# Side-chain swaps in a minibinder against a bacterial acetoacetate–CoA ligase

A lysine on the target's last helix stands at one edge of the binding site, which extends across neighbouring strands and acidic loops. The target is a bacterial acetoacetate–CoA ligase, possibly a single domain of it, and the binder is a helical protein of 63 residues.

Target sequence: MRIGTAEIYRVVEQVSGVIDSLVVCCELKDGGFYMPLFVQLADNMTLNENLIHEIKTELRTKCSPRHIPDEILIISEIPYTLTGKKMEIPVRKVLMGNPVNTAFNIDSMKNPKSIDYFLKLSQKLM

Starting binder: DRELRRIRRLFRKLKRVYREKEPDAKAVVVVQMRRIEYLAERHGSEEAMRMYEEARRIYARLQ

Here is the predicted structure of the unmutated complex.
Amino acid sequence: MRIGTAEIYRVVEQVSGVIDSLVVCCELKDGGFYMPLFVQLADNMTLNENLIHEIKTELRTKCSPRHIPDEILIISEIPYTLTGKKMEIPVRKVLMGNPVNTAFNIDSMKNPKSIDYFLKLSQKLM
Amino acid sequence: DRELRRIRRLFRKLKRVYREKEPDAKAVVVVQMRRIEYLAERHGSEEAMRMYEEARRIYARLQ
Repeated sequence: MRIGTAEIYRVVEQVSGVIDSLVVCCELKDGGFYMPLFVQLADNMTLNENLIHEIKTELRTKCSPRHIPDEILIISEIPYTLTGKKMEIPVRKVLMGNPVNTAFNIDSMKNPKSIDYFLKLSQKLM
Repeated sequence: DRELRRIRRLFRKLKRVYREKEPDAKAVVVVQMRRIEYLAERHGSEEAMRMYEEARRIYARLQ
């Protein structure tokens, strides 16, 4: 099994300015893995080099080097189910190239427009 | 050599994205680098390994 995401959220979401986060580990078509960490920041915050370094340092020291993501990306909102669960599996599926309508159930989402970012990112990654 | 052609295609995309400074360039570069890593390691040729090494250098410049 892969890295436990709850450990990552506990560390990352305690970093000043980070209000929410989502991590997925994607198996790539040709093989290999890509593990992006998406962060939602407080208003007027930017994802600058200092914040990136702080997040990576916290993950290294409080978790392990294996918990350091390949990329940290800013996002305006994290996708949630109506029951308040982070939608890790649907995001991973879209980033791995699955169609949105098979990866997400829009009717079960609190914030369906959050999907748009991941669709655009997935298209660029292809 | 089908795999070498695939590595070349991924490497060209990686270089184009870096050169043109496209939005989300870092994410695209790291993904193509990881794909190239996997394929080049299995292929083993000097050309494949050189492409992987250059992909790593490009990725490092974005950090």

All structures and binding changes here come from a prediction model, not from measurement.

The lysine is target K124, which initially pairs with binder D24. The binder's second helix supplies most of the interface, with V31 against target L28, Y34 and L125, and with K26, R34 and R35 forming salt bridges to target E71, D70 and D30, respectively. Each trial makes one or more swaps in the reference, the best design up to that point.

## Trial 1: R35Y/L39E/Q63E

With R35Y/L39E/Q63E, computed binding goes down sharply. The model cannot place the variant reliably. In the reference, second-helix residues R35 and L39 both lie against target D30, while the terminal Q63 only grazes target K56. Removing a salt bridge and bringing an acid toward D30 could both be costly, but the effects are not separated.

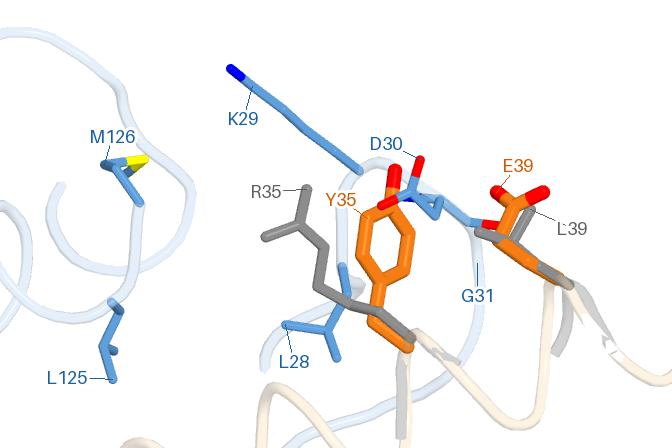
R35Y and L39E, overlaid on the reference pose near target L28, K29 and D30, with old side chains gray, new ones orange and target residues blue. Dashes in these pictures mark polar contacts in a single prediction; the text follows the consensus of the predictions, so the two can differ.

## Trial 2: V30L

V30L is predicted to be advantageous and becomes the reference. Valine at this second-helix position reaches only target Y34, whereas leucine also lies against D70 and E71. Binder R34 gains a hydrogen bond to the target F33 backbone, although the K26 salt bridge to target E71 and the Y59 bond to the target D70 backbone disappear. The longer nonpolar side chain probably fills the space better.

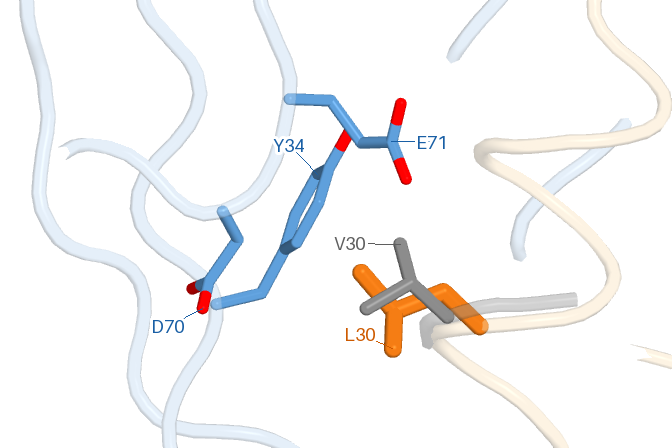
V30L beside target Y34, D70 and E71.

## Trial 3: V31L/R35A/Y59R

V31L/R35A/Y59R is far less likely to bind, by the model. No dependable pose emerges. The swaps enlarge the valine seated on the target's hydrophobic patch, remove a salt bridge to target D30, and replace the third-helix tyrosine that now hydrogen-bonds to target E71. Any of them could be responsible.

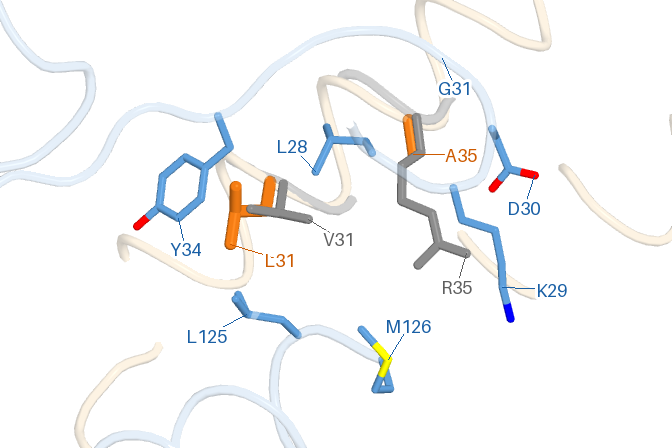
V31L and R35A, overlaid on the reference pose near target L28, D30, Y34 and L125.

## Trial 4: R6Y/A27V/Y38H

Predicted binding is much stronger with R6Y/A27V/Y38H, and all three swaps are carried forward. On the first helix, Y6 trades arginine's salt bridge with target D30 for a hydrogen bond. On the second, V27 rests on target Y34 and L73, which alanine scarcely reached. H38 stays against target G31 and G32, leaves D30, and bonds to the G32 backbone. Better hydrophobic filling is a plausible contributor, but the gain belongs to the set.

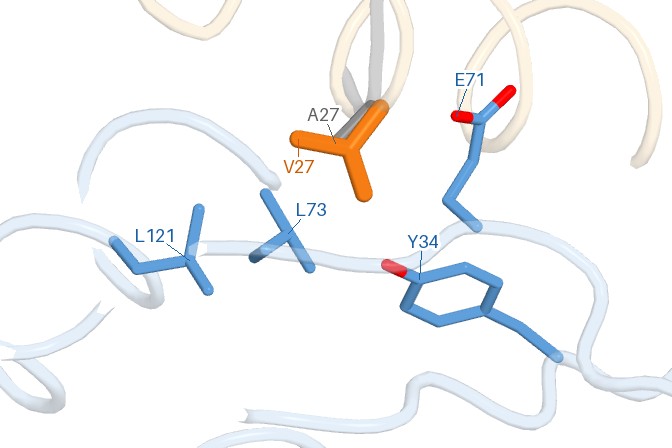
A27V among target Y34, E71, L73 and L121.

## Trial 5: L30D

L30D is predicted to be severely damaging. The aspartate still touches target Y34, but loses leucine's contact with D70 and puts a negative charge close to target E71, where repulsion is likely. Binder K13 and Q32 also lose hydrogen bonds to the target backbone at K124 and L125, and new contacts from binder E22 and V27 do not compensate.

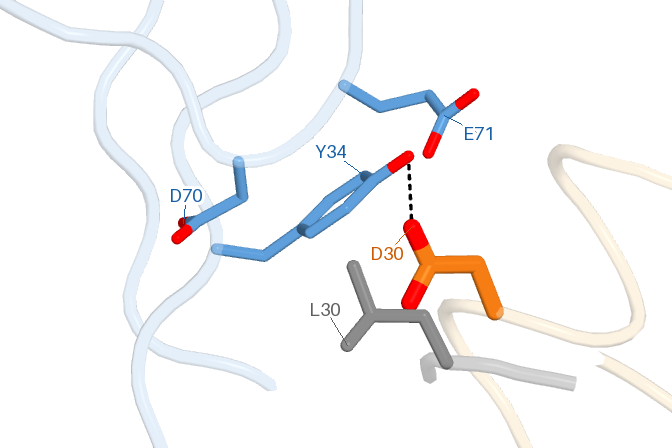
L30D beside target Y34, D70 and E71.

## Trial 6: D24A

Computed binding goes down with D24A. The aspartate, in the loop before the second helix, lies against target K124 and forms a salt bridge with it, while alanine hardly reaches K124 or L121. Binder E22 takes over the charge pairing, which suggests that a nearby salt bridge cannot replace direct side-chain contact from position 24.

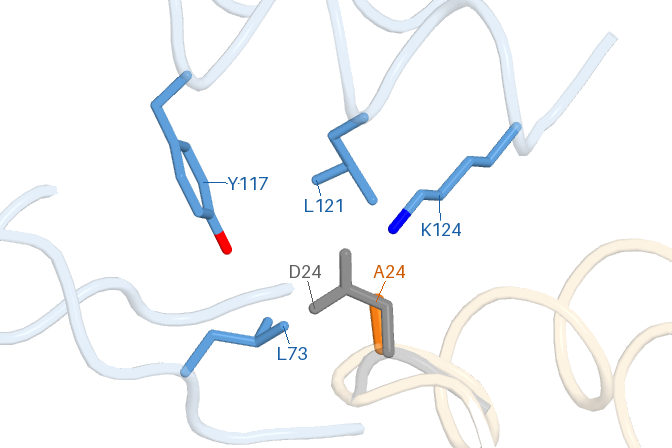
D24A near target L73, Y117, L121 and K124.

## Trial 7: K13R/E22T/R35M

K13R/E22T/R35M makes predicted binding much weaker. The variant has no reliable placement. In the reference, first-helix K13 bonds to the target backbone at K124 and M126, and loop residue E22 makes no lasting contact. Methionine at 35 could preserve arginine's packing but not its salt bridge to target D30, a possible cause that this combination does not isolate.

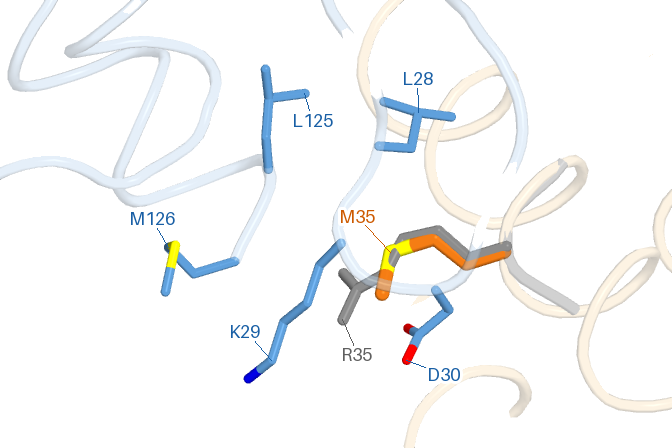
R35M, overlaid on the reference pose near target L28, K29, D30 and L125.

## Trial 8: R34Y

By the model, R34Y is much less likely to bind. The second-helix arginine links the backbone of target F33 with the carboxylate of target D70, and without it the binding geometry becomes uncertain. A rigid, neutral ring presumably cannot reproduce this combination of reach, hydrogen bonding and charge.

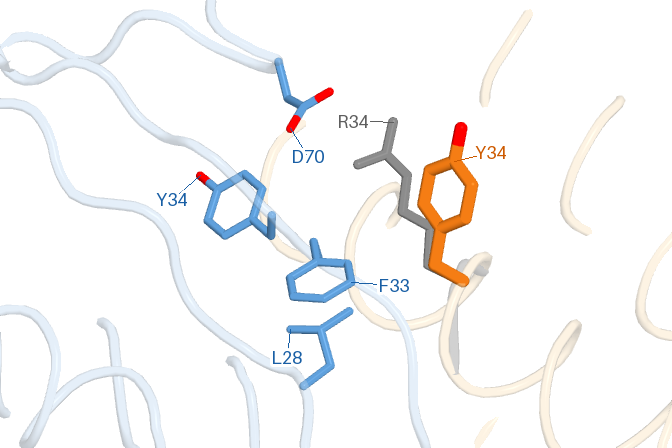
R34Y, overlaid on the reference pose near target L28, F33, Y34 and D70.

## Trial 9: E22I

E22I is predicted to be tolerated, with no real change, and is not adopted. Isoleucine lies against target K124, where the loop glutamate had no persistent contact, and the binder P23 backbone gains a hydrogen bond to that lysine. Binder L30 meanwhile loses touch with target Y34. Added contact at this edge appears to bring little net benefit.

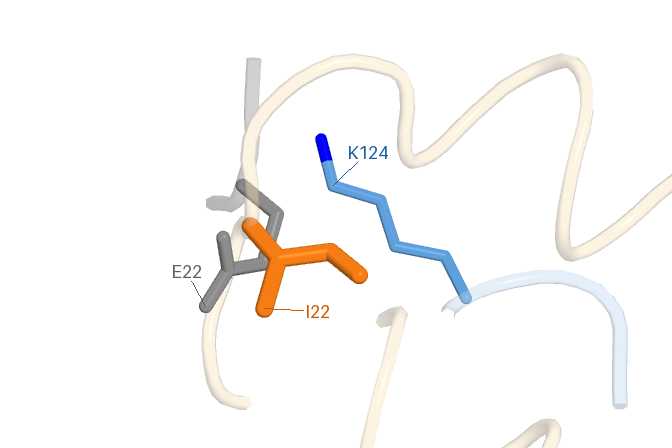
E22I beside target K124.

## Trial 10: K13W

Predicted binding is weaker with K13W. Tryptophan rests on target L125 and M126 but gives up the lysine's hydrogen bonds to the backbone of K124 and M126. Carbonyls at the end of a helix often lack partners, so a flexible, positively charged donor probably suits this spot better than a large ring.

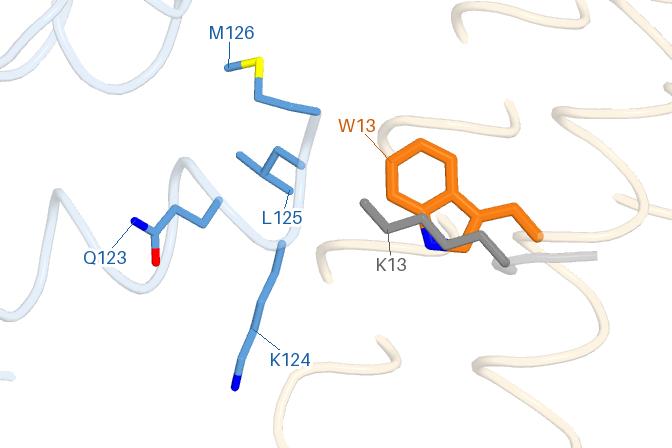
K13W beside target Q123, K124, L125 and M126.

## Trial 11: L30N

L30N brings a large drop in computed binding. Asparagine hydrogen-bonds to target E71 and the D70 backbone but leaves target Y34, and binder K13, Q32 and R34 each lose a bond to the target backbone. Because a neutral amide fares badly here too, charge repulsion is unlikely to be the whole explanation for L30D. The position seems to need a nonpolar side chain.

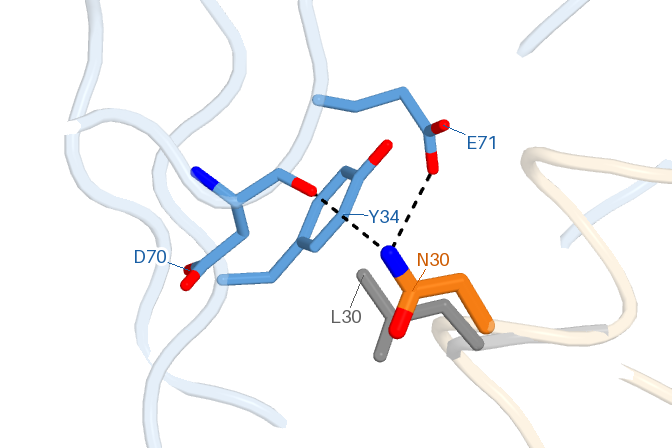
L30N beside target Y34, D70 and E71.

## Trial 12: D24W

D24W is more likely to bind, by the model, and becomes the reference. Where aspartate engaged only target K124, tryptophan spreads over L73, Y117, K120, L121 and K124 and hydrogen-bonds to Y117. Binder E22 supplies the salt bridge to K124, as it did with alanine at 24. The difference therefore probably lies in the indole, which covers a broad surface of leucines, a tyrosine ring and lysine hydrocarbon chains.

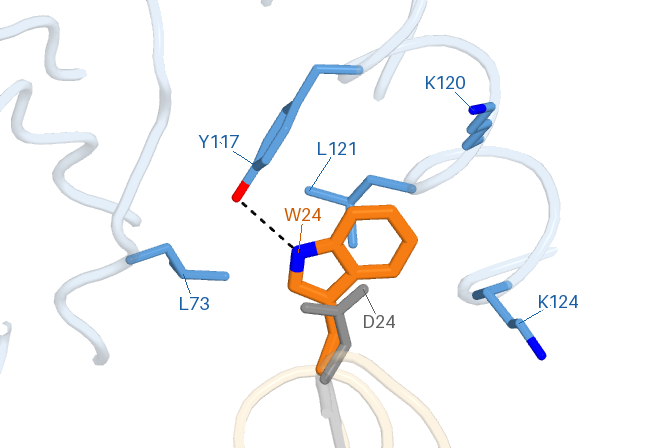
D24W among target L73, Y117, K120, L121 and K124.

## Trial 13: W24Y

With W24Y, computed binding goes down. Tyrosine keeps contact with target Y117, L121 and K124 but loses L73, K120 and the hydrogen bond to Y117. Binder R34 also parts from target L28. An aromatic ring alone appears insufficient to match tryptophan's breadth and the placement of its NH group.

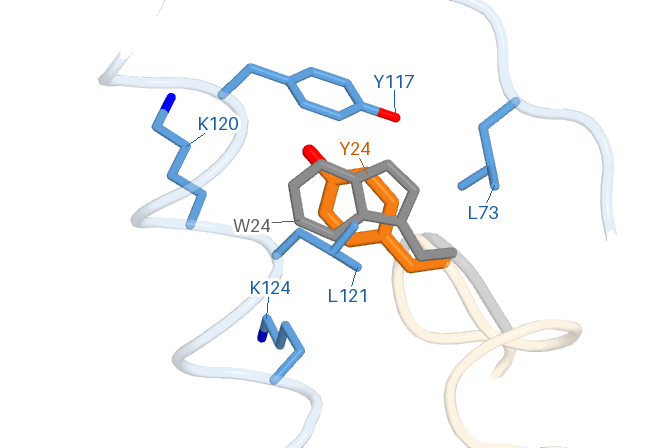
W24Y among target L73, Y117, K120, L121 and K124.

## Trial 14: E22H

E22H leaves predicted binding essentially unchanged, and the reference keeps E22. Histidine lies against target K124 in place of glutamate's salt bridge. Binder E20 now pairs with that lysine, while binder K26 loses its bridge to target E71. As with isoleucine, the result suggests a permissive position, perhaps because neighbouring acids can serve K124.

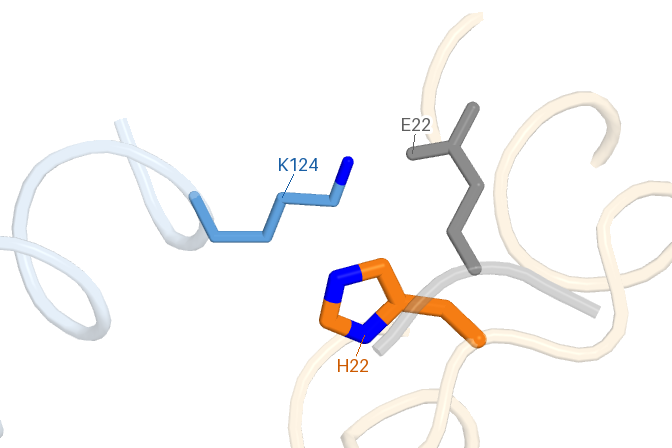
E22H beside target K124.

## Trial 15: P23A/R42E/Y59D

P23A/R42E/Y59D is predicted to be highly damaging. The model finds no convincing arrangement for the complex. Loop residue P23 only brushes target K124, and second-helix R42 only brushes target D30, while Y59 bonds to target E71. The swaps thus place acids near acidic target residues and may also loosen the loop, but their individual costs are unknown.

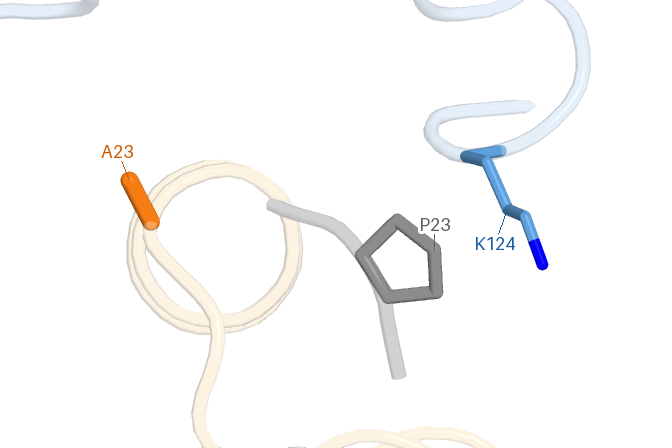
P23A, overlaid on the reference pose near target K124.

## Trial 16: H38K

Computed binding holds about level with H38K, so H38 stays. In the current reference the histidine simply lies against target G31, and lysine does the same. Glycine offers no side chain to pair with, which may explain why these different shapes serve equally well.

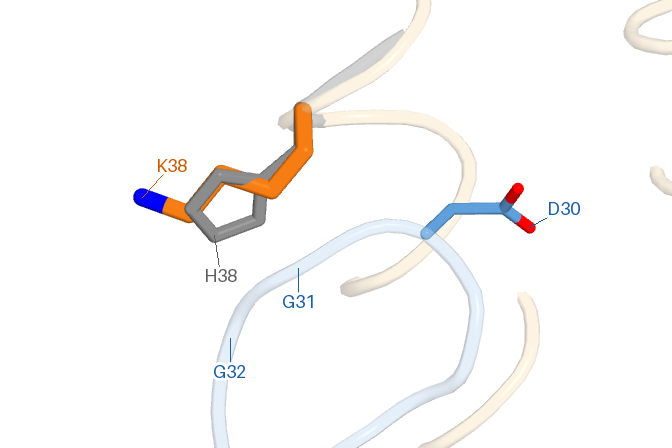
H38K beside target D30, G31 and G32.

## Trial 17: Y59K

Predicted binding is far weaker with Y59K. The third-helix tyrosine hydrogen-bonds to target E71, and although lysine could in principle pair with that acid, no trustworthy pose results. The lost bond alone does not readily explain so large an effect. The ring may also support the binder's own fold or hold its donor in place.

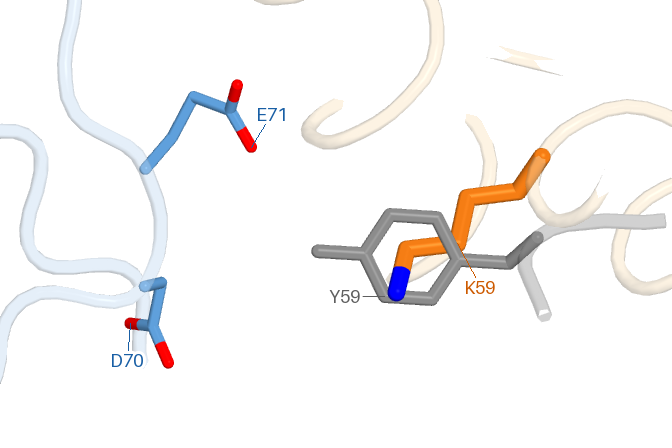
Y59K near target D70 and E71.

## Trial 18: V31E

V31E is much less likely to bind, according to the model. Its position on the target is left unresolved. The valine sits mid-interface against target L28, Y34 and L125, where a glutamate would probably have to shed water without finding a compensating charge.

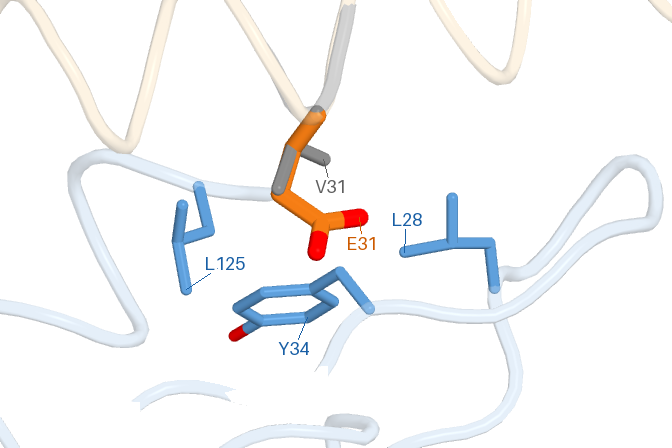
V31E, overlaid on the reference pose near target L28, Y34 and L125.

## Trial 19: E22R/V28P/Y59F

With E22R/V28P/Y59F, computed binding falls steeply. Again the binder cannot be placed with confidence. Arginine reverses the charge facing target K124, proline may distort the second helix where V28 touches that lysine, and phenylalanine lacks the hydroxyl that bonds to target E71. The trial cannot apportion the loss among them.

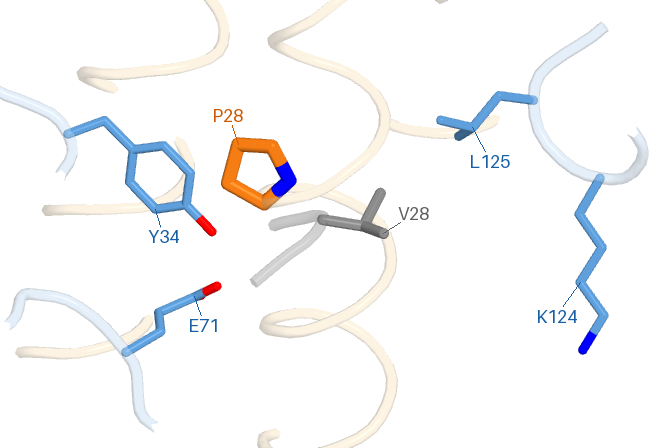
V28P near target Y34, E71, K124 and L125.

## The final design

The best design is the one from trial 12, which carries R6Y/D24W/A27V/V30L/Y38H relative to the start. Its predicted binding is much stronger than that of the starting binder, and its interface is modelled with confidence.

Final binder: DRELRYIRRLFRKLKRVYREKEPWAKVVVLVQMRRIEHLAERHGSEEAMRMYEEARRIYARLQ

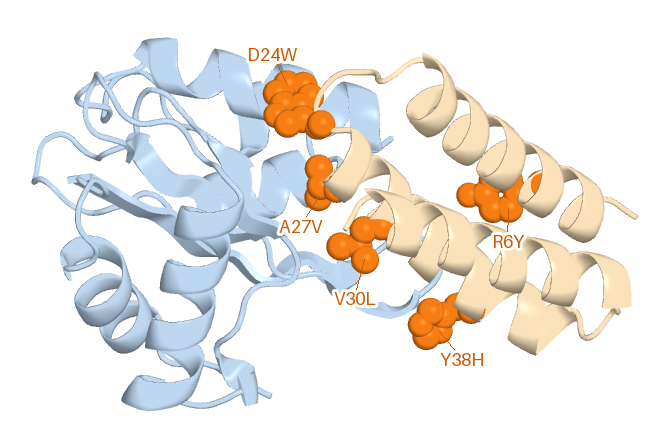
The final complex, with the target pale blue, the binder pale orange and the side chains that differ from the start as orange spheres.

## What the target wants from a binder

The predictions favor a nonpolar centre on the binder's second helix: valine at 31 against target L28, Y34 and L125, and leucine at 30 beside target D70. Valine at 27 extends this surface to target L73, although it was tested only together with Y6 and H38. At loop position 24 they favor tryptophan, spanning target L73 and the helix from Y117 to K124, over aspartate, alanine or tyrosine.

Around that centre, the model prefers to keep binder R34 for target D70 and the F33 backbone, K13 for the target's C-terminal backbone, and Y59 for target E71. Binder R35, paired with target D30, also looks worth keeping, though it was only ever replaced alongside other residues. There is more latitude at 22, which accepts glutamate, isoleucine or histidine, and at 38, which accepts histidine or lysine.

The predictions disfavor small polar or acidic side chains at binder position 30, an acid at 31, tyrosine at 34, tryptophan at 13 and lysine at 59. Combinations that add acids near the target's acidic loops or put proline in the second helix also fare poorly, though the evidence against those individual swaps is indirect.